Client: My binder covers a largely helical, hydrophobic patch on UDP-N-acetyl-D-glucosamine 6-dehydrogenase from Pseudomonadota.

The target sequence is: MGGHCIGVDPYYLTHKAQSIGYHPEIILAGRRLNDSMGGYVVSQLVKAMTKRRIHVQGARVLVMGLAFKENCPDLRNTRIVDIVRELGDYNVDVDVYDPWVEPEEAQHEYGLTPVAKPEEGKYDAVILAVAHNQFKAMGAEGIRKLGKADHILYDLKYVLSPAESDLRL

My 67-residue starting minibinder is: SMEEEIAKLDKEVVRLIDKLIRKPPNFNEEMFESIMEKIEMLLKAKSEEEQIKVLKELIEVAEKYLQ

Modelled complex:
């Protein structure tokens, strides 16, 4: 998923596969597992929205983070774009916010224009996709201010304690 | 042979990972971290004996998350 899975960077696996000719099917299976998380993440969010009677089509969702790992501006091989694209397939209106990422680079690499600053009270759901220190400093209270009165806070990277979010990965 | 055992274990690992993809209710960050850590260990293994050990550990991790 976006950000760092335990010491194994999706870019690293891709580069390593090009360099080494053994266990290639395991490397490819690991990539398939990593690539499948975007769909899983979004399916769990949609289920939670449905249970809380939050209308999915036209919902406003904020994805916090676009860099592939915390506290770094590197956009190469981020899988967070899969989450954004999957949300779009449900006709969700998606904003992306990442204080480390230059909007021009995100536009060039992925056709995405991150918002400069997310609007308070705007979102039906907020997804914590990267564990940037800026997001940790906001805390659960600060992040939930971005949500509407009835919203879902989905913590993919364990930025918050279990009791502080509505969903975790 | 160890090569034959490695080939069998490789196929079993792939089968289990694809099964995890199809049964995501047990997905979580811990599962992804555990699987990827073992793959990295496999890629760093220096002998066929070490590869077999790590492949068996990877099978155990995948089976844990399929229960």
């Amino acid at each position: 998923m976006g950000g760092h899975c335990i010491g194994v960077d999706p870019y690293y696996l891709t580069h390593k596969a090009q360099s080494i000719g053994y266990h290639p099917e395991i490397i490819l299976a690991g990539r398939r597992l990593n690539d499948s998380m975007g769909g899983y993440v979004v399916s769990q969010l949609v289920k939670a929205m449905t249970k809380r009677r939050i209308h999915v089509q036209g919902a406003r969702v904020l994805v916090m983070g676009l860099a592939f790992k915390e506290n770094c501006p590197d956009l190469r091989n981020t899988r967070i774009v899969d989450i954004v694209r999957e949300l779009g397939d449900y006709n969700v209106d998606v904003d992306v916010y990442d204080p480390w990422v230059e909007p021009e680079e995100a536009q060039h690499e992925y056709g995405l224009t991150p918002v400069a600053k997310p609007e308070e009270g705007k979102y039906d759901a907020v997804i914590l996709a990267v564990a940037h220190n800026q997001f940790k400093a906001m805390g659960a209270e600060g992040i939930r201010k971005l949500g509407k009165a009835d919203h879902i806070l989905y913590d993919l990277k364990y930025v918050l304690s279990p009791a502080e979010s509505d969903l975790r990965l | 042979s160890m090569e034959e055992e490695i080939a069998k274990l490789d196929k079993e690992v792939v089968r289990l990972i694809d099964k995890l993809i199809r049964k995501p209710p047990n997905f979580n960050e811990e599962m992804f971290e555990s699987i990827m850590e073992k793959i990295e260990m496999l890629l760093k293994a220096k002998s066929e004996e070490e590869q077999i050990k790590v492949l068996k550990e990877l099978i155990e991790v995948a089976e844990k998350y399929l229960q």

Consultant: That patch centres on target Ile26, Ala29 and Leu33. Every structure and binding effect here is a computational judgment, not a measurement. Mutations are always in the binder, and each mutant is compared with the best design so far.

Client: Take I17A+I39L. Ile17 touches target Ala29 and Leu33, and Ile39 touches target Ile26. Would you expect a looser hold?

Consultant: Yes, it is predicted to loosen greatly, with no reliable placement. Alanine may leave a hydrophobic gap, although leucine's different branching could also matter.

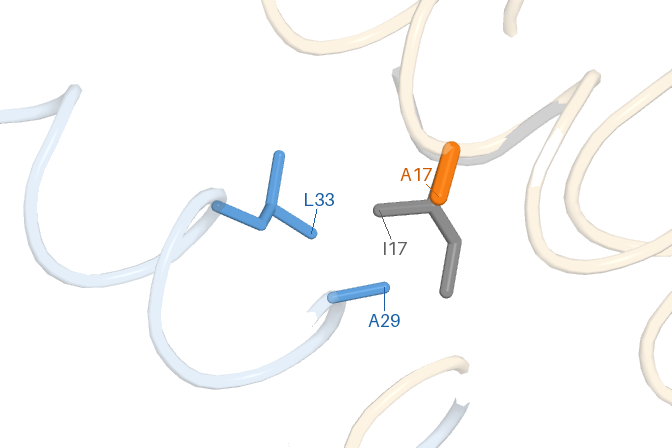
I17A by target Ala29 and Leu33 on the earlier pose, with the old side chain gray, the new orange and target residues blue. The close-ups each come from a single predicted structure, whose polar contacts are dashed; the text follows the consensus of the predictions, so the two can differ.

Client: Leu43 rests on target Ile27. Is L43M a gain, a loss or neutral?

Consultant: Neutral, as modelled. Methionine keeps that contact, probably being flexible enough to fill the same space.

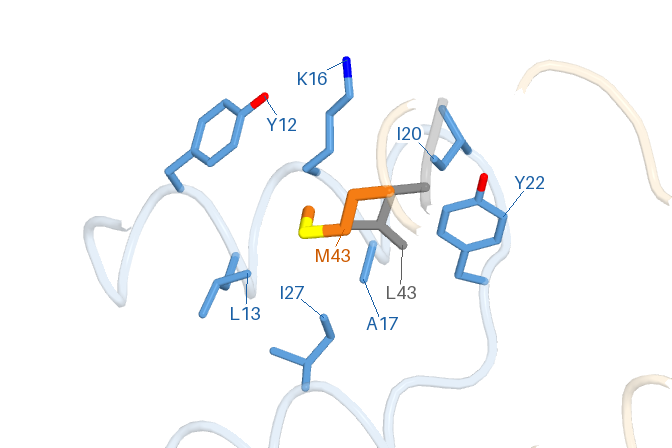
L43M near target Ile20, Tyr22 and Ile27.

Client: Would D10Y+F32Y+L43N lose grip? Asp10 hydrogen-bonds to target His23 and touches Ile26, Phe32 covers target Leu33, Asn34 and Met37, and Leu43 meets target Ile27.

Consultant: Yes, its predicted grip loosens sharply, leaving the pose uncertain. Losing aspartate's hydrogen bond is one possible cause.

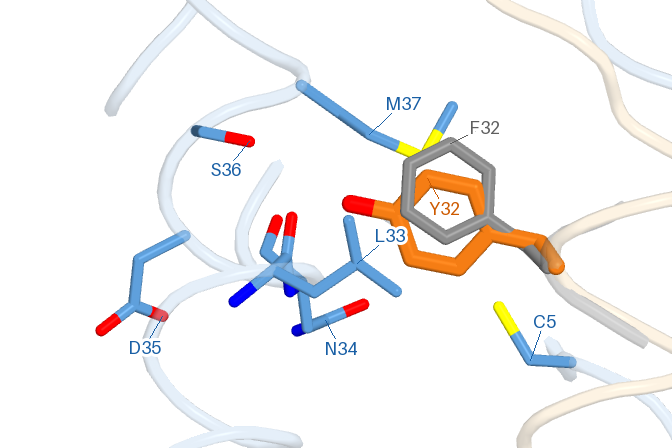
F32Y on the earlier pose, near target Leu33, Asn34 and Met37.

Client: Would F32Y alone, at that same patch, loosen the hold?

Consultant: No, the computed hold is about unchanged. The pose shifts, and tyrosine keeps target Leu33 and hydrogen-bonds to Asn34 but leaves Met37. That points to D10Y, L43N or both in the previous loss.

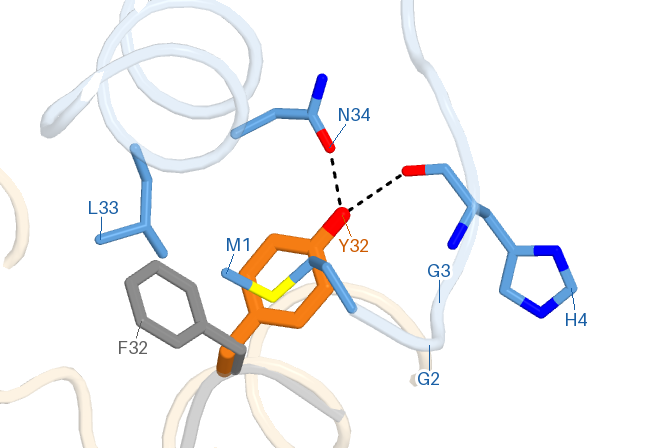
F32Y on the new pose, beside target Leu33 and Asn34.

Client: How would you label V14A+F32W? Besides changing that ring, it replaces the valine against target Glu25, Ile26 and Ala29.

Consultant: A predicted loss, without a dependable pose. Alanine may cover too little, or tryptophan may crowd its neighbours.

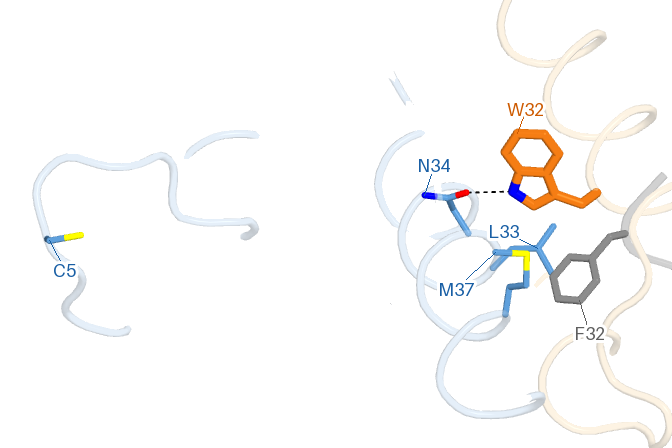
F32W near target Leu33, Asn34 and Met37.

Client: Met36 lies on target Gly30 and Asn34, and Leu42 on target His23 and Ile26. Would M36Y+L42Y lose grip?

Consultant: Yes, a much looser grip is expected, and its placement is unclear. The helices probably sit too close for one or both rings.

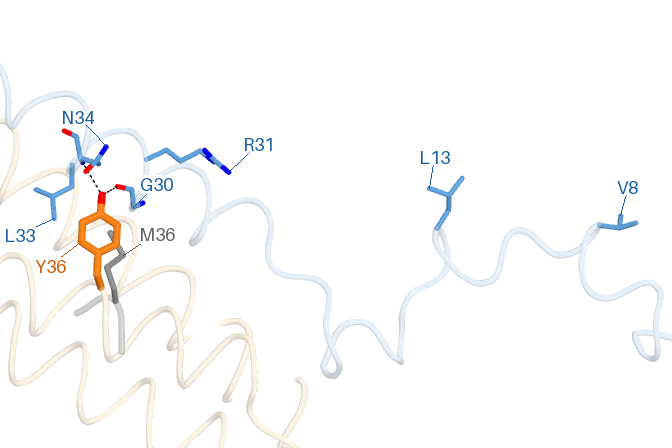
M36Y near target Gly30 and Asn34.

Client: Would P24R, replacing a loop proline against target Tyr40, weaken the hold?

Consultant: No, the predicted hold is much the same. Arginine also touches Tyr40, suggesting this contact doesn't require proline.

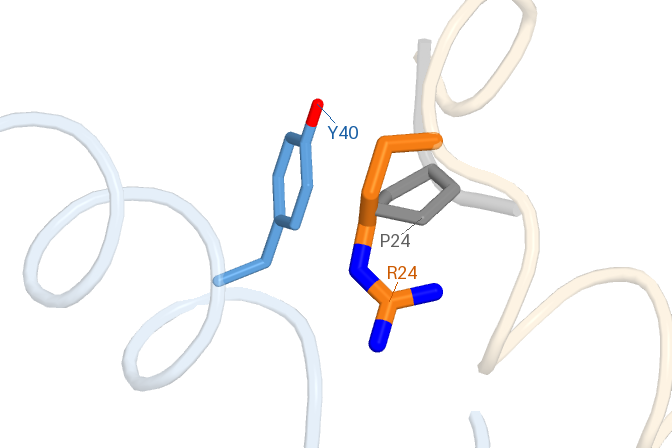
P24R on the new pose, beside target Tyr40.

Client: Phe27 touches target Leu33 and Tyr40, and Leu43 target Ile27. Is F27H+L43Q a gain, a loss or neutral?

Consultant: Neutral, by prediction. Histidine meets target Met37 and Tyr40, while glutamine keeps Ile27. Both sites seem to accept some polarity.

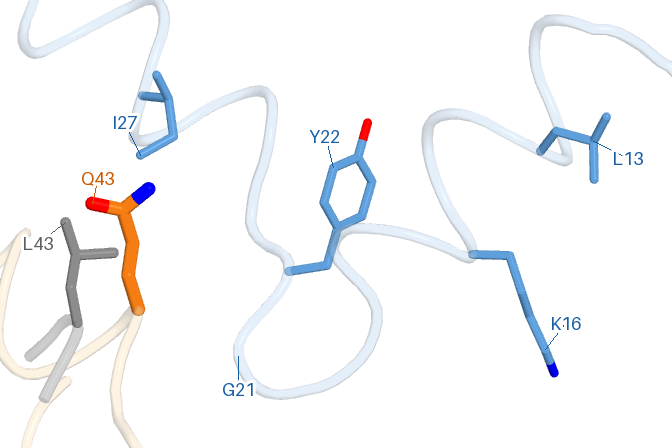
L43Q near target Tyr22 and Ile27.

Client: Would E40K+A45G+L55P lose grip? Glu40 and Ala45 lack lasting target contacts, and Leu55 only grazes target His23 and Ile26.

Consultant: Yes, its modelled grip is far weaker, with no trustworthy pose. Direct contacts don't explain it. Proline may break the binder's third helix, though its effect isn't isolated.

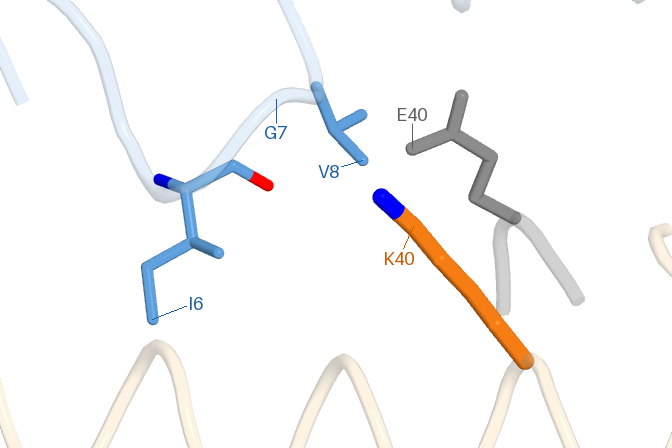
E40K on the earlier pose, near target Ile6, Gly7 and Val8.

Client: Would P24M+F32L loosen the hold? It alters the contacts with target Tyr40 and with Leu33, Asn34 and Met37.

Consultant: No, a similar hold is predicted. In a shifted pose, leucine keeps target Leu33 and Asn34, methionine spans Met37 and Tyr40, and binder Phe27 reaches target Leu169. These exchanges may balance out.

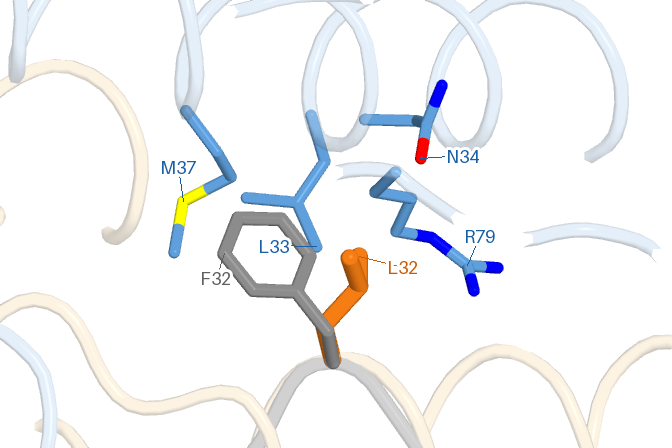
F32L on the new pose, near target Leu33, Asn34 and Met37.

Client: Val14 meets target Glu25, Ile26 and Ala29, and Asp18 forms a salt bridge with target Arg32. How would you label V14S+D18S?

Consultant: A large computed loss, with the pose unresolved. Small, uncharged serines probably sacrifice both hydrophobic packing and charge pairing.

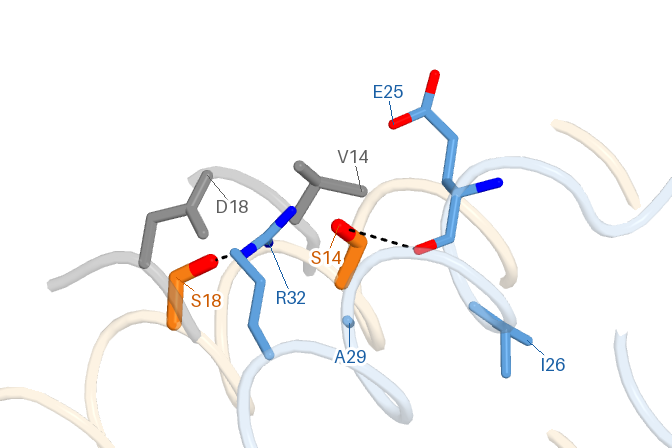
V14S+D18S near target Glu25, Ile26, Ala29 and Arg32.

Client: Would F32M lose grip by removing the ring over target Leu33, Asn34 and Met37?

Consultant: No, its predicted grip stays about level. Methionine reaches all three, so an aromatic ring seems optional.

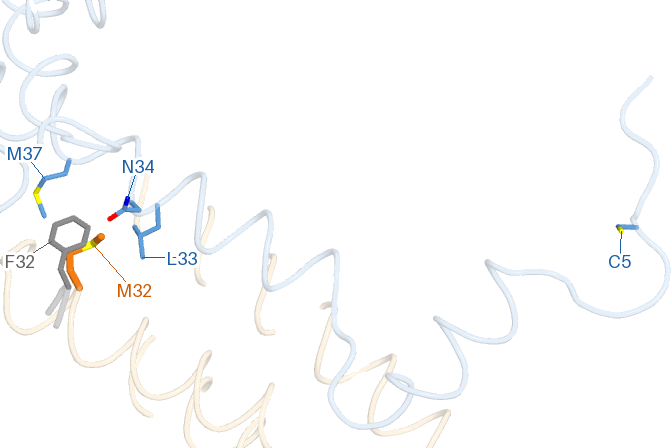
F32M beside target Leu33, Asn34 and Met37.

Client: Would F27K+F32Y+L43M loosen the hold? Both phenylalanines touch target Leu33, and the leucine touches Ile27.

Consultant: No, the modelled hold hardly changes. Lysine hydrogen-bonds to target Ser36 and lies against Met37 and Tyr40. Tyrosine hydrogen-bonds to target Asn34 and touches Arg79, and methionine keeps Ile27. Lost Leu33 packing may offset the new bonds.

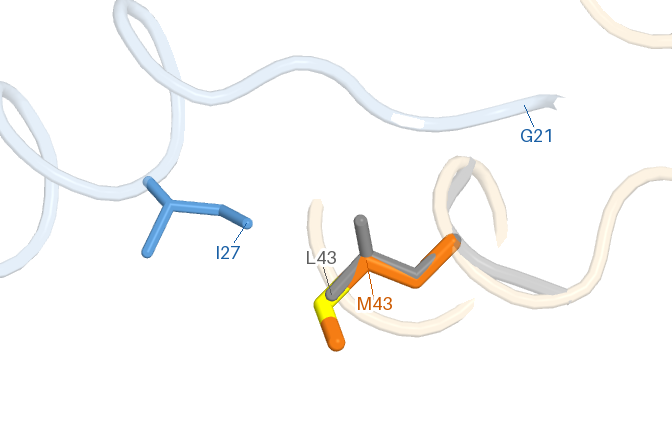
L43M on the new pose, near target Gly21 and Ile27.

Client: Is P25E+F32Y+L43M a gain, a loss or neutral? Pro25 just brushes target Tyr40, while Phe32 and Leu43 sit as before.

Consultant: A predicted gain, making it the best design so far. Tyrosine hydrogen-bonds to target Asn34 and reaches Arg79 while retaining Leu33 and Met37. Methionine keeps target Ile27, and glutamate only brushes Tyr40. Binder Glu33 gains a salt bridge with target Lys157, and binder Phe27 meets target Ser36. The combination may seat the binder better, since neither F32Y nor L43M helps alone.

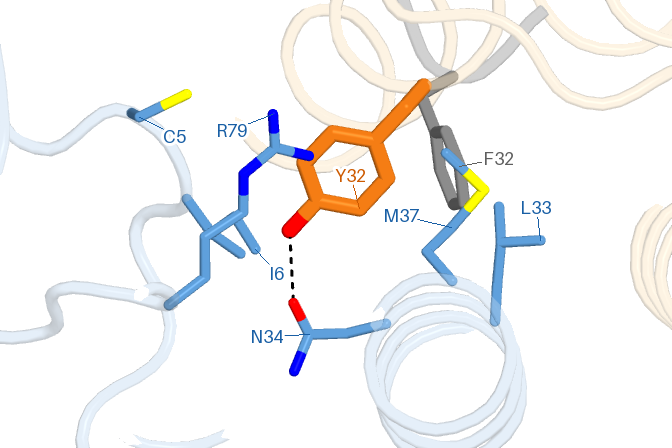
F32Y among target Leu33, Asn34, Met37 and Arg79.

Client: Would adding F27K+E30R cost grip? Phe27 now touches target Leu33, Ser36, Met37 and Tyr40, and Glu30 skims target Tyr158.

Consultant: No, the computed grip tightens, and both mutations carry forward. Lysine keeps those contacts except Leu33, and arginine settles against Tyr158. That packing may outweigh repulsion from nearby target Arg168, but neither mutation earns sole credit.

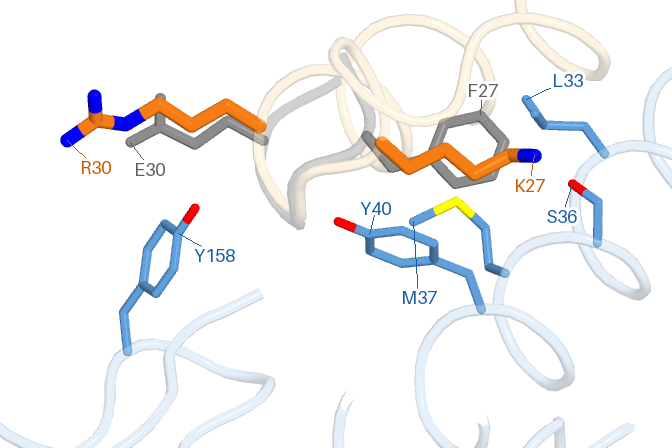
F27K+E30R near target Ser36, Met37, Tyr40 and Tyr158.

Client: Would V14R+M31D+S47M loosen the hold? Val14 meets target Glu25, Ile26 and Ala29, Met31 meets target Leu33, and Ser47 has no regular target partner.

Consultant: Yes, it is predicted to loosen drastically, with no convincing placement. Burying charges against this hydrophobic patch is probably costly.

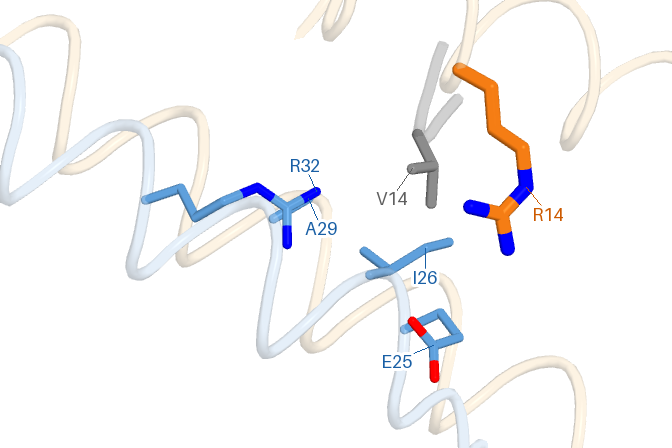
V14R on the earlier pose, near target Glu25, Ile26, Ala29 and Arg32.

Client: How would you label D18W+N28W? Asp18 pairs with target Arg32, and Asn28 grazes target Met37, Tyr158 and Leu169.

Consultant: A large predicted loss. Trp18 touches Arg32 without a salt bridge, and Trp28 meets target Asn34, Met37, Tyr40 and Leu169. As the pose shifts, binder Lys27 leaves target Met37 and Tyr40, and binder Glu29 leaves target Tyr158. The new contacts apparently cannot compensate.

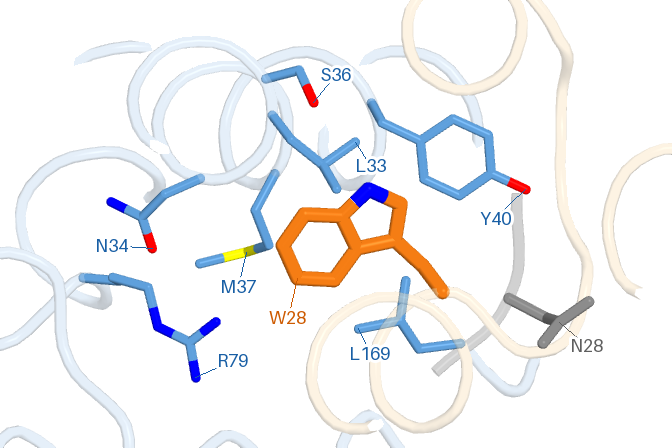
N28W among target Asn34, Met37, Tyr40 and Leu169.

Client: Loop residue Asn26 makes no consistent target contact. Would N26A lose grip?

Consultant: No, its predicted grip tightens, so it is kept. Alanine has no lasting partner either, so contacts don't explain the gain.

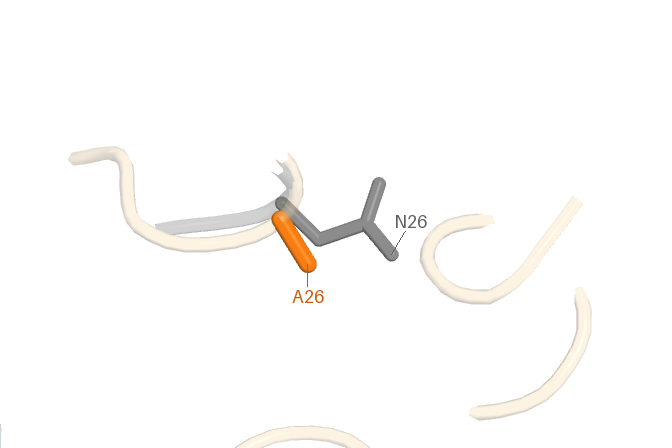
N26A, with no target residue close enough to draw.

Client: Which design comes out best overall?

Consultant: The one carrying P25E+N26A+F27K+E30R+F32Y+L43M, predicted to bind far better than the start.

Its sequence is: SMEEEIAKLDKEVVRLIDKLIRKPEAKNERMYESIMEKIEMLMKAKSEEEQIKVLKELIEVAEKYLQ

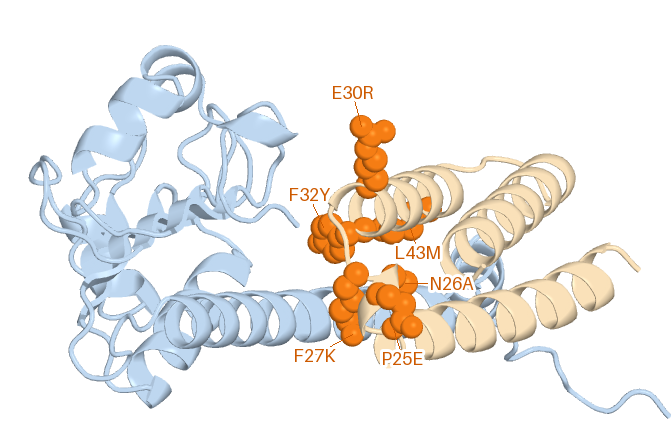
The final complex, with the target pale blue, the binder pale orange and side chains changed from the start as orange spheres.

Client: What does this target want from a binder?

Consultant: The predictions favor aliphatic side chains at binder positions 13, 14, 17, 21, 35, 39 and 42, with methionines at 31 and 36, covering the target around Ile26, Ala29, Gly30 and Leu33. Polar partners ring that core: binder Asp10 and Gln51 for target His23, binder Asp18 for target Arg32, and binder Glu29 and Glu33 for target Lys157.

Binder positions 24, 27, 32 and 43 accept more variety. The favored combination puts Tyr32 against target Asn34 and Lys27 against target Met37 and Tyr40, with alanine at 26. Judging from mutants with several changes each, the predictions argue against shrinking core residues, adding charges or bulky rings there, removing Asp10 or Asp18, and putting proline inside a helix.